Researcher: The target is bacterial lactoylglutathione lyase, and the site spans a helix, several strands and nearby loops. The binder is a nanobody, numbered sequentially along its chain.

Target: MLRTDHVALPVSDMDEAIKFYVEKLGLPLLSREVDPVQQEEFTFLALEGGNLELLKSLAHPFEKPQLKPPYCPHLALATEDMTATLKLIEEQHLPIVTGPLKIEDKVTWLYIADPDNNVIEFVQWLAQ

Starting nanobody: EVQLVESGGGVVQPGRSLRLSCAASGFTFSSYSMHWVRQAPGKGLEWIGNIARKGETYYNPSLKSLVTISRDDSTNTLYLQMNSLRAEDTAIYYCARVDTGGRRRGTYDYWGKGTLVTVSS

Modeller: The structures and binding effects discussed here are all computed, not measured. Each mutant is built on and compared with the reference, the best design so far.

Researcher: In CDR3, R105 only grazes target F44. What does R105N do?

Modeller: It is predicted to improve binding and becomes the reference. N105 hydrogen-bonds to target D5 and N51 and packs against F44. Binder R104 gains a salt bridge to target E40 and packing on F42 and F44, while binder T100 loosens from target E33. The shorter amide probably suits this polar spot and lets its neighbour settle.

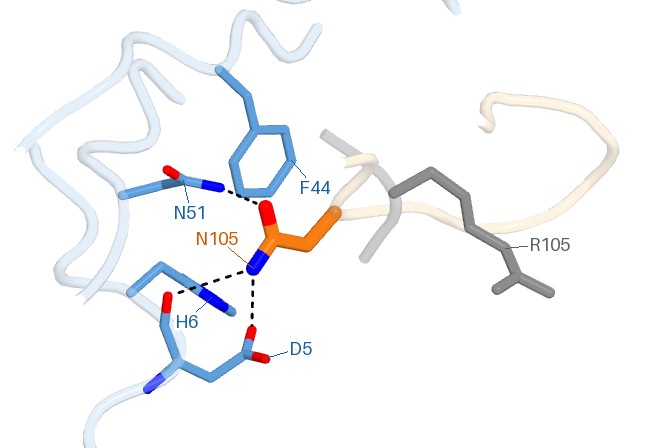
R105N near target D5, H6, F44 and N51, with the old side chain gray, the new orange and target residues blue. The close-ups each come from a single predicted structure, whose polar contacts are dashed; only those that persist from model to model count as bonds in the text.

Researcher: Next door, G106 lightly touches target L30 and N51. And G106P?

Modeller: Predicted binding improves, so the reference now includes P106. It rests against target L30, S31 and F44, and its backbone hydrogen-bonds to N51. Proline may stiffen the loop while adding nonpolar surface.

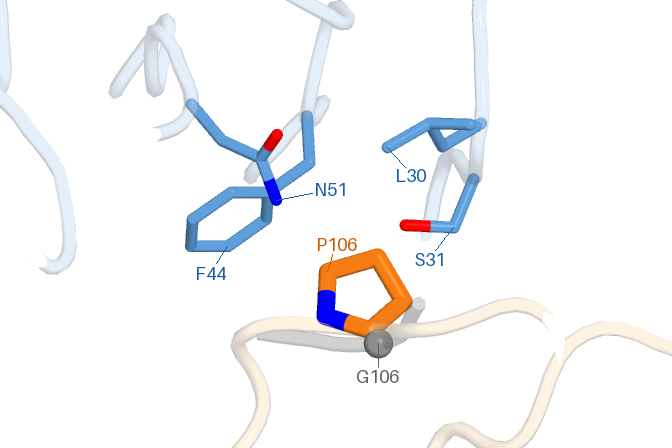
G106P beside target L30, S31, F44 and N51.

Researcher: What about T100S, where the CDR3 threonine brushes target S31 and E33?

Modeller: That is predicted to impair binding, so T100 stays. Serine keeps no stable contact, suggesting that threonine's methyl helps fill space or shape the loop.

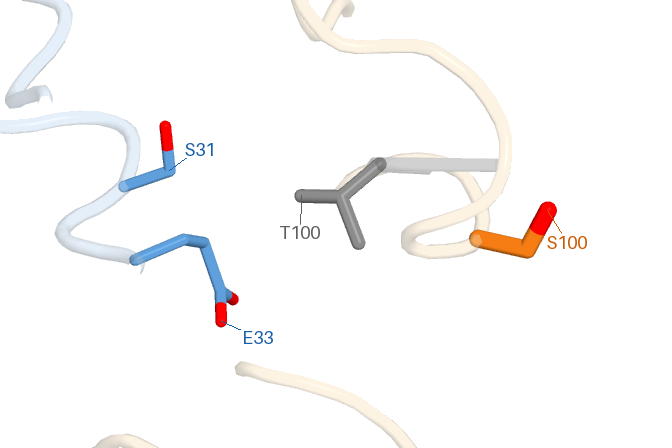
T100S with target S31 and E33.

Researcher: Binder S33, in CDR1, just reaches target L30. How does S33L fare?

Modeller: Predicted binding is essentially unchanged, and the reference stands. Leucine meets target S31, and binder K64 forms a salt bridge with target E23, apparently without net benefit.

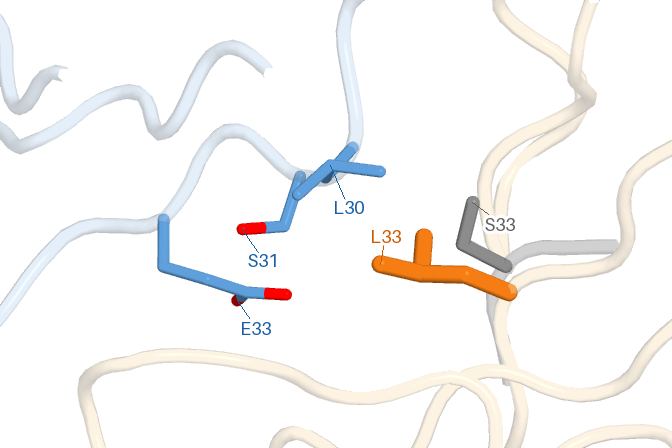
S33L near target L30, S31 and E33.

Researcher: In CDR2, Y58 lies against target I18 and L29 and hydrogen-bonds to R32. Binder R104 pairs with target E40 and E53 and rests on F42 and F44. What happens with Y58W+R104Q?

Modeller: The pair is predicted to impair binding greatly and is dropped. W58 covers target I18, V22, E23 and L29 but lacks the R32 bond. Q104 loses both salt bridges and only skims target F44. Either loss could matter, and this mutant alone cannot separate them.

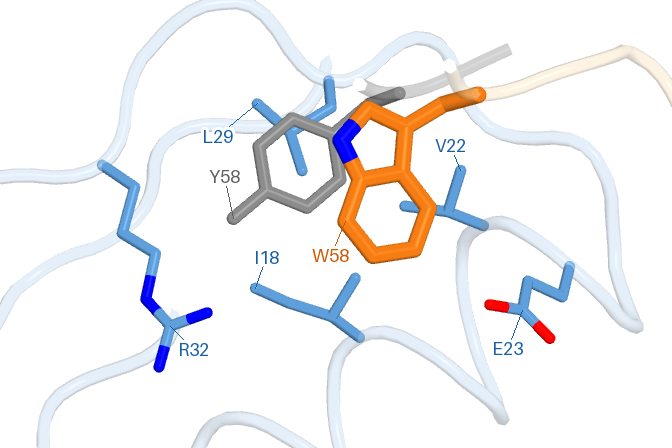
Y58W among target I18, V22, E23, L29 and R32.

Researcher: And Y58V, replacing the same tyrosine at target I18, L29 and R32?

Modeller: A large impairment of binding is predicted, so tyrosine remains. Valine merely grazes target V22. Binder H35 also loses target L30, and binder W47 loses L29. Valine is probably too short to support this part of the interface.

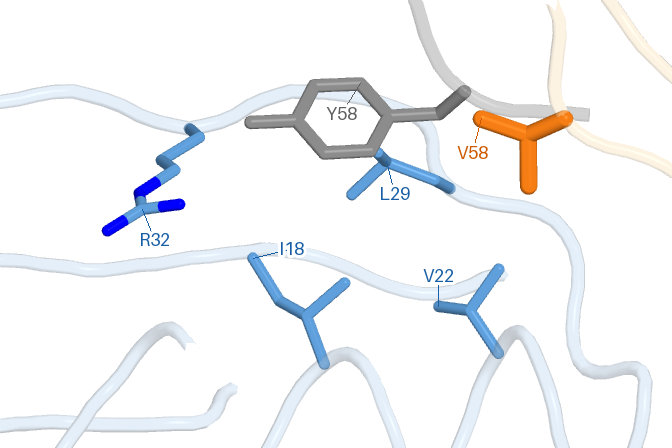
Y58V with target I18, V22, L29 and R32.

Researcher: Binder N105 hydrogen-bonds to target D5 and N51 and contacts F44. What does N105F give?

Modeller: It is predicted to impair binding severely and is discarded. The ring packs against target H6 and F44, but the hydrogen bonds vanish. Aromatic contact seems a poor replacement for them.

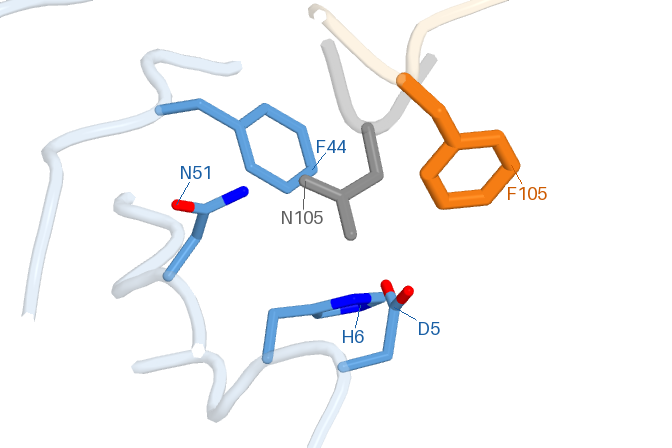
N105F beside target D5, H6, F44 and N51.

Researcher: V98, in CDR3, makes marginal contact with target L30. What about V98Q?

Modeller: Predicted binding is greatly impaired, and valine stays. The mutant cannot be placed reliably on the target, so its contacts are uncertain. A longer, polar side chain may fit badly at the loop's base.

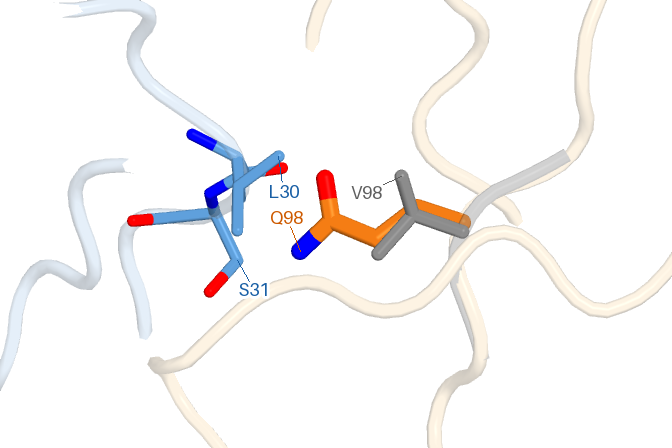
V98Q laid onto the reference pose, near target L30 and S31.

Researcher: How about Y59P? That CDR2 tyrosine hardly touches target V22.

Modeller: The substitution is predicted to impair binding and is not kept. P59 has no lasting contact, and the hydrogen bonds from binder Y58 to target R32 and binder H35 to target L30 disappear. Proline may distort the backbone that positions its neighbours.

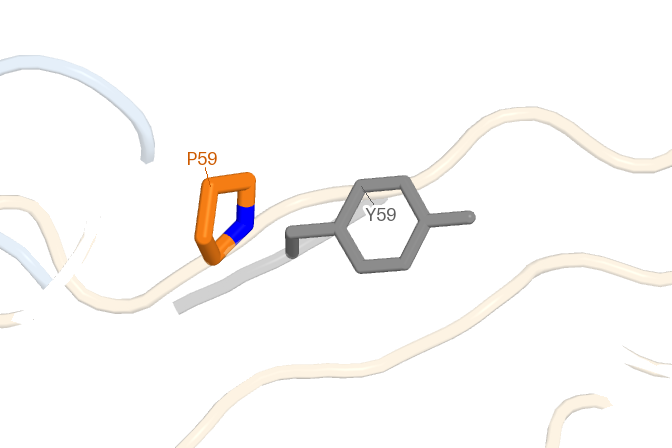
Y59P, with no target residue close enough to be drawn.

Researcher: R103, in CDR3, has no persistent target contact. Does R103L matter?

Modeller: It is predicted to impair binding, so arginine remains. Leucine finds no partner either. Binder P106 loses packing on target L30, while binder N105 gains some on target D5. These contacts do not clearly explain the result.

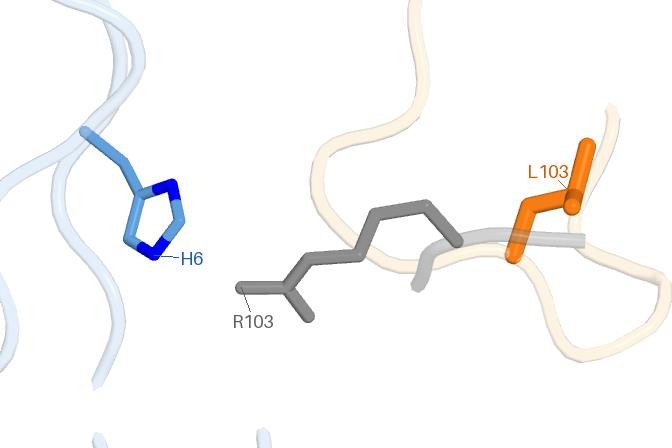
R103L near target H6.

Researcher: What does Y58W do alone, in place of the tyrosine contacting target I18, L29 and R32?

Modeller: Predicted binding is impaired, though less than with Y58W+R104Q, and the reference holds. Tryptophan again spreads over the target helix without bonding to R32, and binder H35 loses its hydrogen bond. Broader packing apparently cannot compensate. The comparison also suggests that R104Q adds its own cost in the pair.

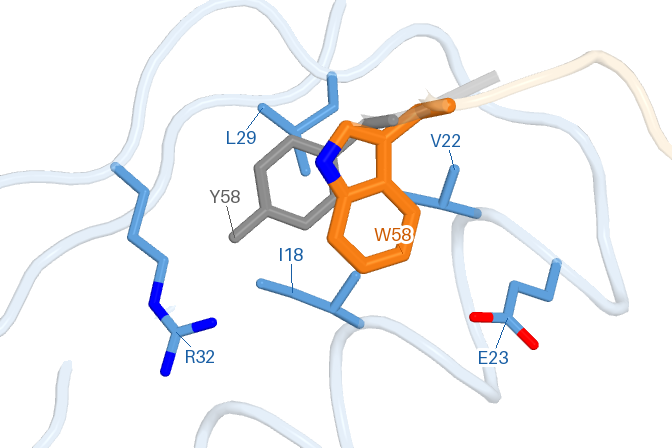
Y58W beside target I18, V22, E23, L29 and R32.

Researcher: Neither A52 in CDR2 nor T107 in CDR3 steadily contacts the target. What about A52L+T107N?

Modeller: Together they are predicted to improve binding, and both join the reference. L52 brushes target L29, L30 and R32, and N107 brushes target N51, while binder P106 loses its packing on L30. They may fill out the interface's edges, but such light contacts explain little, and neither substitution can be credited alone.

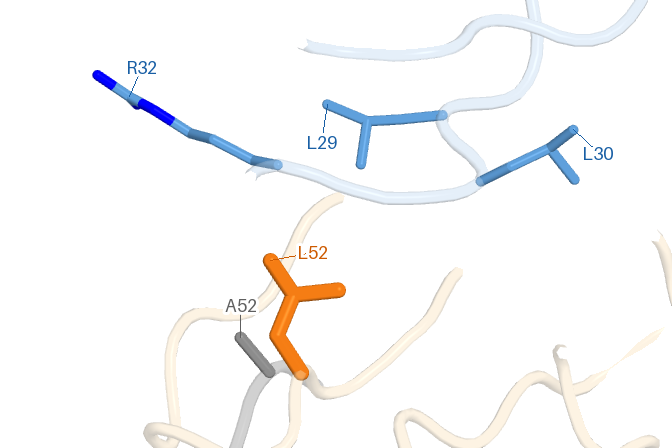
A52L with target L29, L30 and R32.

Researcher: Back at binder N105, bonded to target D5 and N51, how does N105H fare?

Modeller: Histidine is predicted to impair binding, so asparagine stays. H105 only grazes target D5, and binder P106 loses its backbone bond to target N51. As with phenylalanine, a ring seems unable to reproduce the small amide's bonding geometry, even when polar.

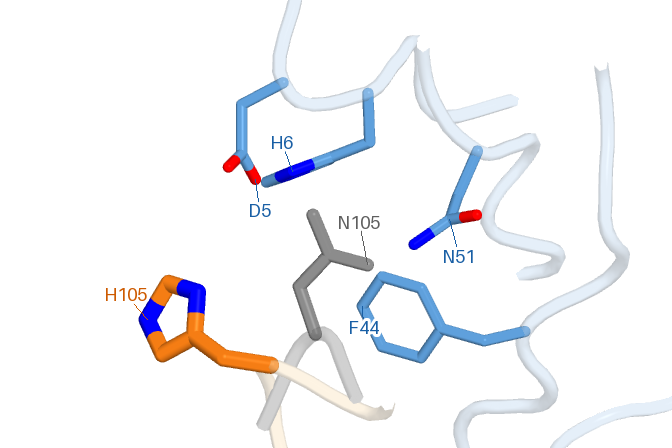
N105H near target D5, H6, F44 and N51.

Researcher: H35, in CDR1, packs against target L30 and bonds to its backbone. N50, in CDR2, bonds to the backbone of target L29. What comes of H35V+N50Y?

Modeller: This mutant is predicted to impair binding sharply and is set aside. V35 loses steady contact, and Y50 lies against target L29, L30 and S31 without the hydrogen bond. Binder P106 also loses its bond to target N51. Leaving the target backbone unpaired is a plausible cost, though each substitution's share is unknown.

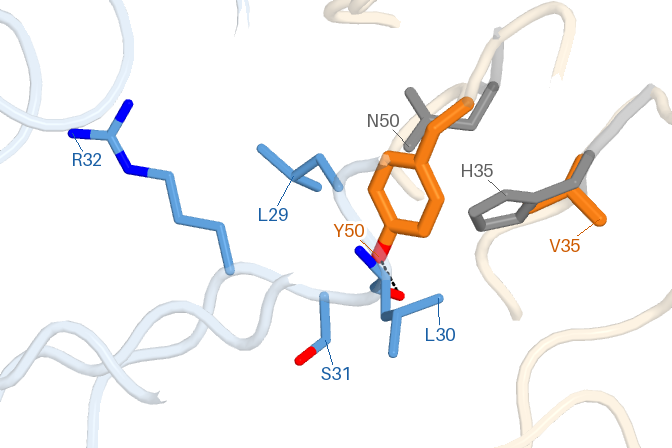
H35V+N50Y beside target L29, L30, S31 and R32.

Researcher: And H35W+R104Y? That replaces the histidine on target L30 and the arginine spanning target E40, E53, F42 and F44.

Modeller: Predicted binding is heavily impaired, so neither is kept. W35 packs along target P28, L29 and L30 and bonds to the L29 backbone, while Y104 just skims target F44. Binder R103 picks up salt bridges to target D35 and E40, apparently not enough. Losing R104's contacts is a likely cause, but tryptophan's bulk may contribute.

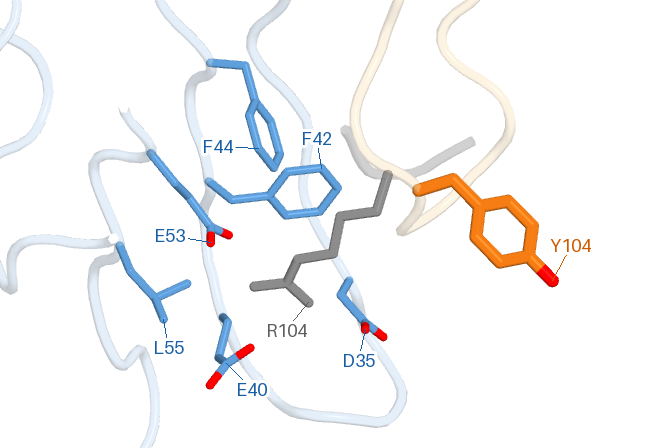
R104Y among target D35, E40, F42, F44, E53 and L55.

Researcher: Y108, in CDR3, rests against target L30. What does Y108M change?

Modeller: Binding is predicted to stay about level, and the reference keeps tyrosine. Methionine touches target L30 only lightly, suggesting that close packing here is not essential.

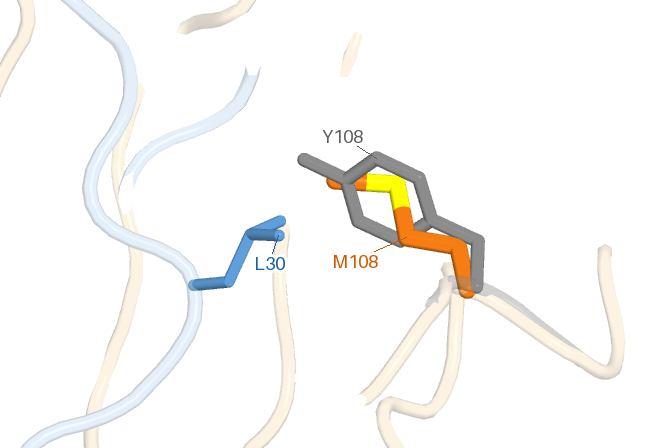
Y108M next to target L30.

Researcher: What about Y58M, at the tyrosine that packs on target I18 and L29 and bonds to R32?

Modeller: It is predicted to impair binding strongly and is dropped. Methionine contacts target I18, V22 and L29, but the R32 bond is gone and binder W47 loses target L29, as with valine and tryptophan. The position seems to need both tyrosine's ring and its hydroxyl.

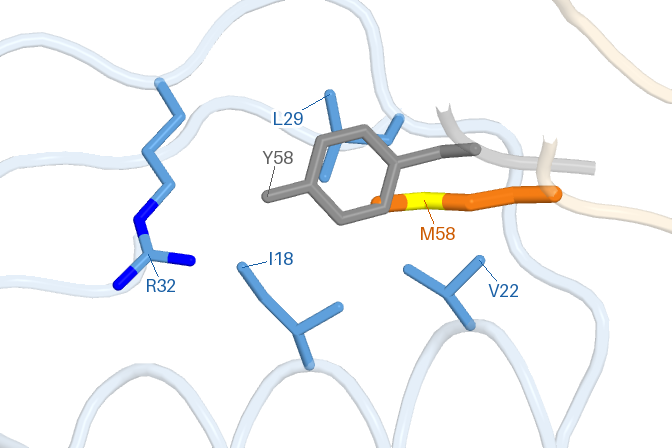
Y58M with target I18, V22, L29 and R32.

Researcher: Which design is best overall?

Modeller: The one carrying A52L+R105N+G106P+T107N. It is predicted to bind far better than the starting nanobody, and its interface is modelled with confidence.

Final nanobody: EVQLVESGGGVVQPGRSLRLSCAASGFTFSSYSMHWVRQAPGKGLEWIGNILRKGETYYNPSLKSLVTISRDDSTNTLYLQMNSLRAEDTAIYYCARVDTGGRRNPNYDYWGKGTLVTVSS

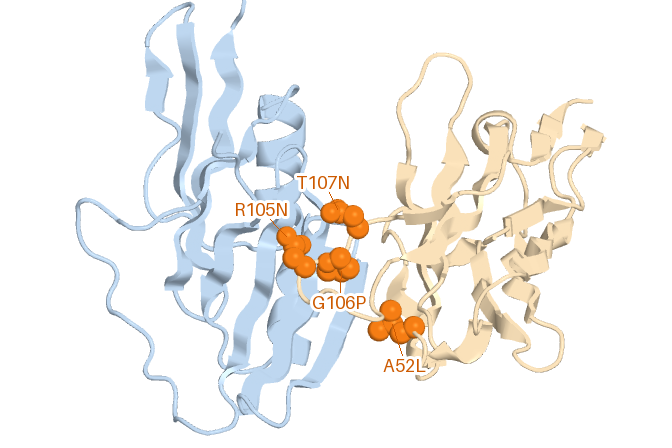
The final complex, with the target pale blue, the binder pale orange and the substituted side chains as orange spheres.

Researcher: What does this target want from a binder?

Modeller: The predictions favor well-placed polar groups backed by packing. In CDR3, that means arginine at 104 for target E40, E53, F42 and F44, a small amide at 105 for target D5 and N51, and proline at 106 against F44. They favor tyrosine at binder position 58, linking target I18 and L29 with R32, and binder H35 and N50 bonding to the target backbone at L30 and L29. Binder L52 and N107 are favored as a pair.

Framework W47 and P61 cover the target's helix end and following loop, and binder R53 pairs with target E33, though no mutant tests these three. The predictions disfavor trading hydrogen bonds or salt bridges for bulk, putting rings at 105, and assuming that binder residues with little contact, such as Y59, V98, T100 and R103, are free to change.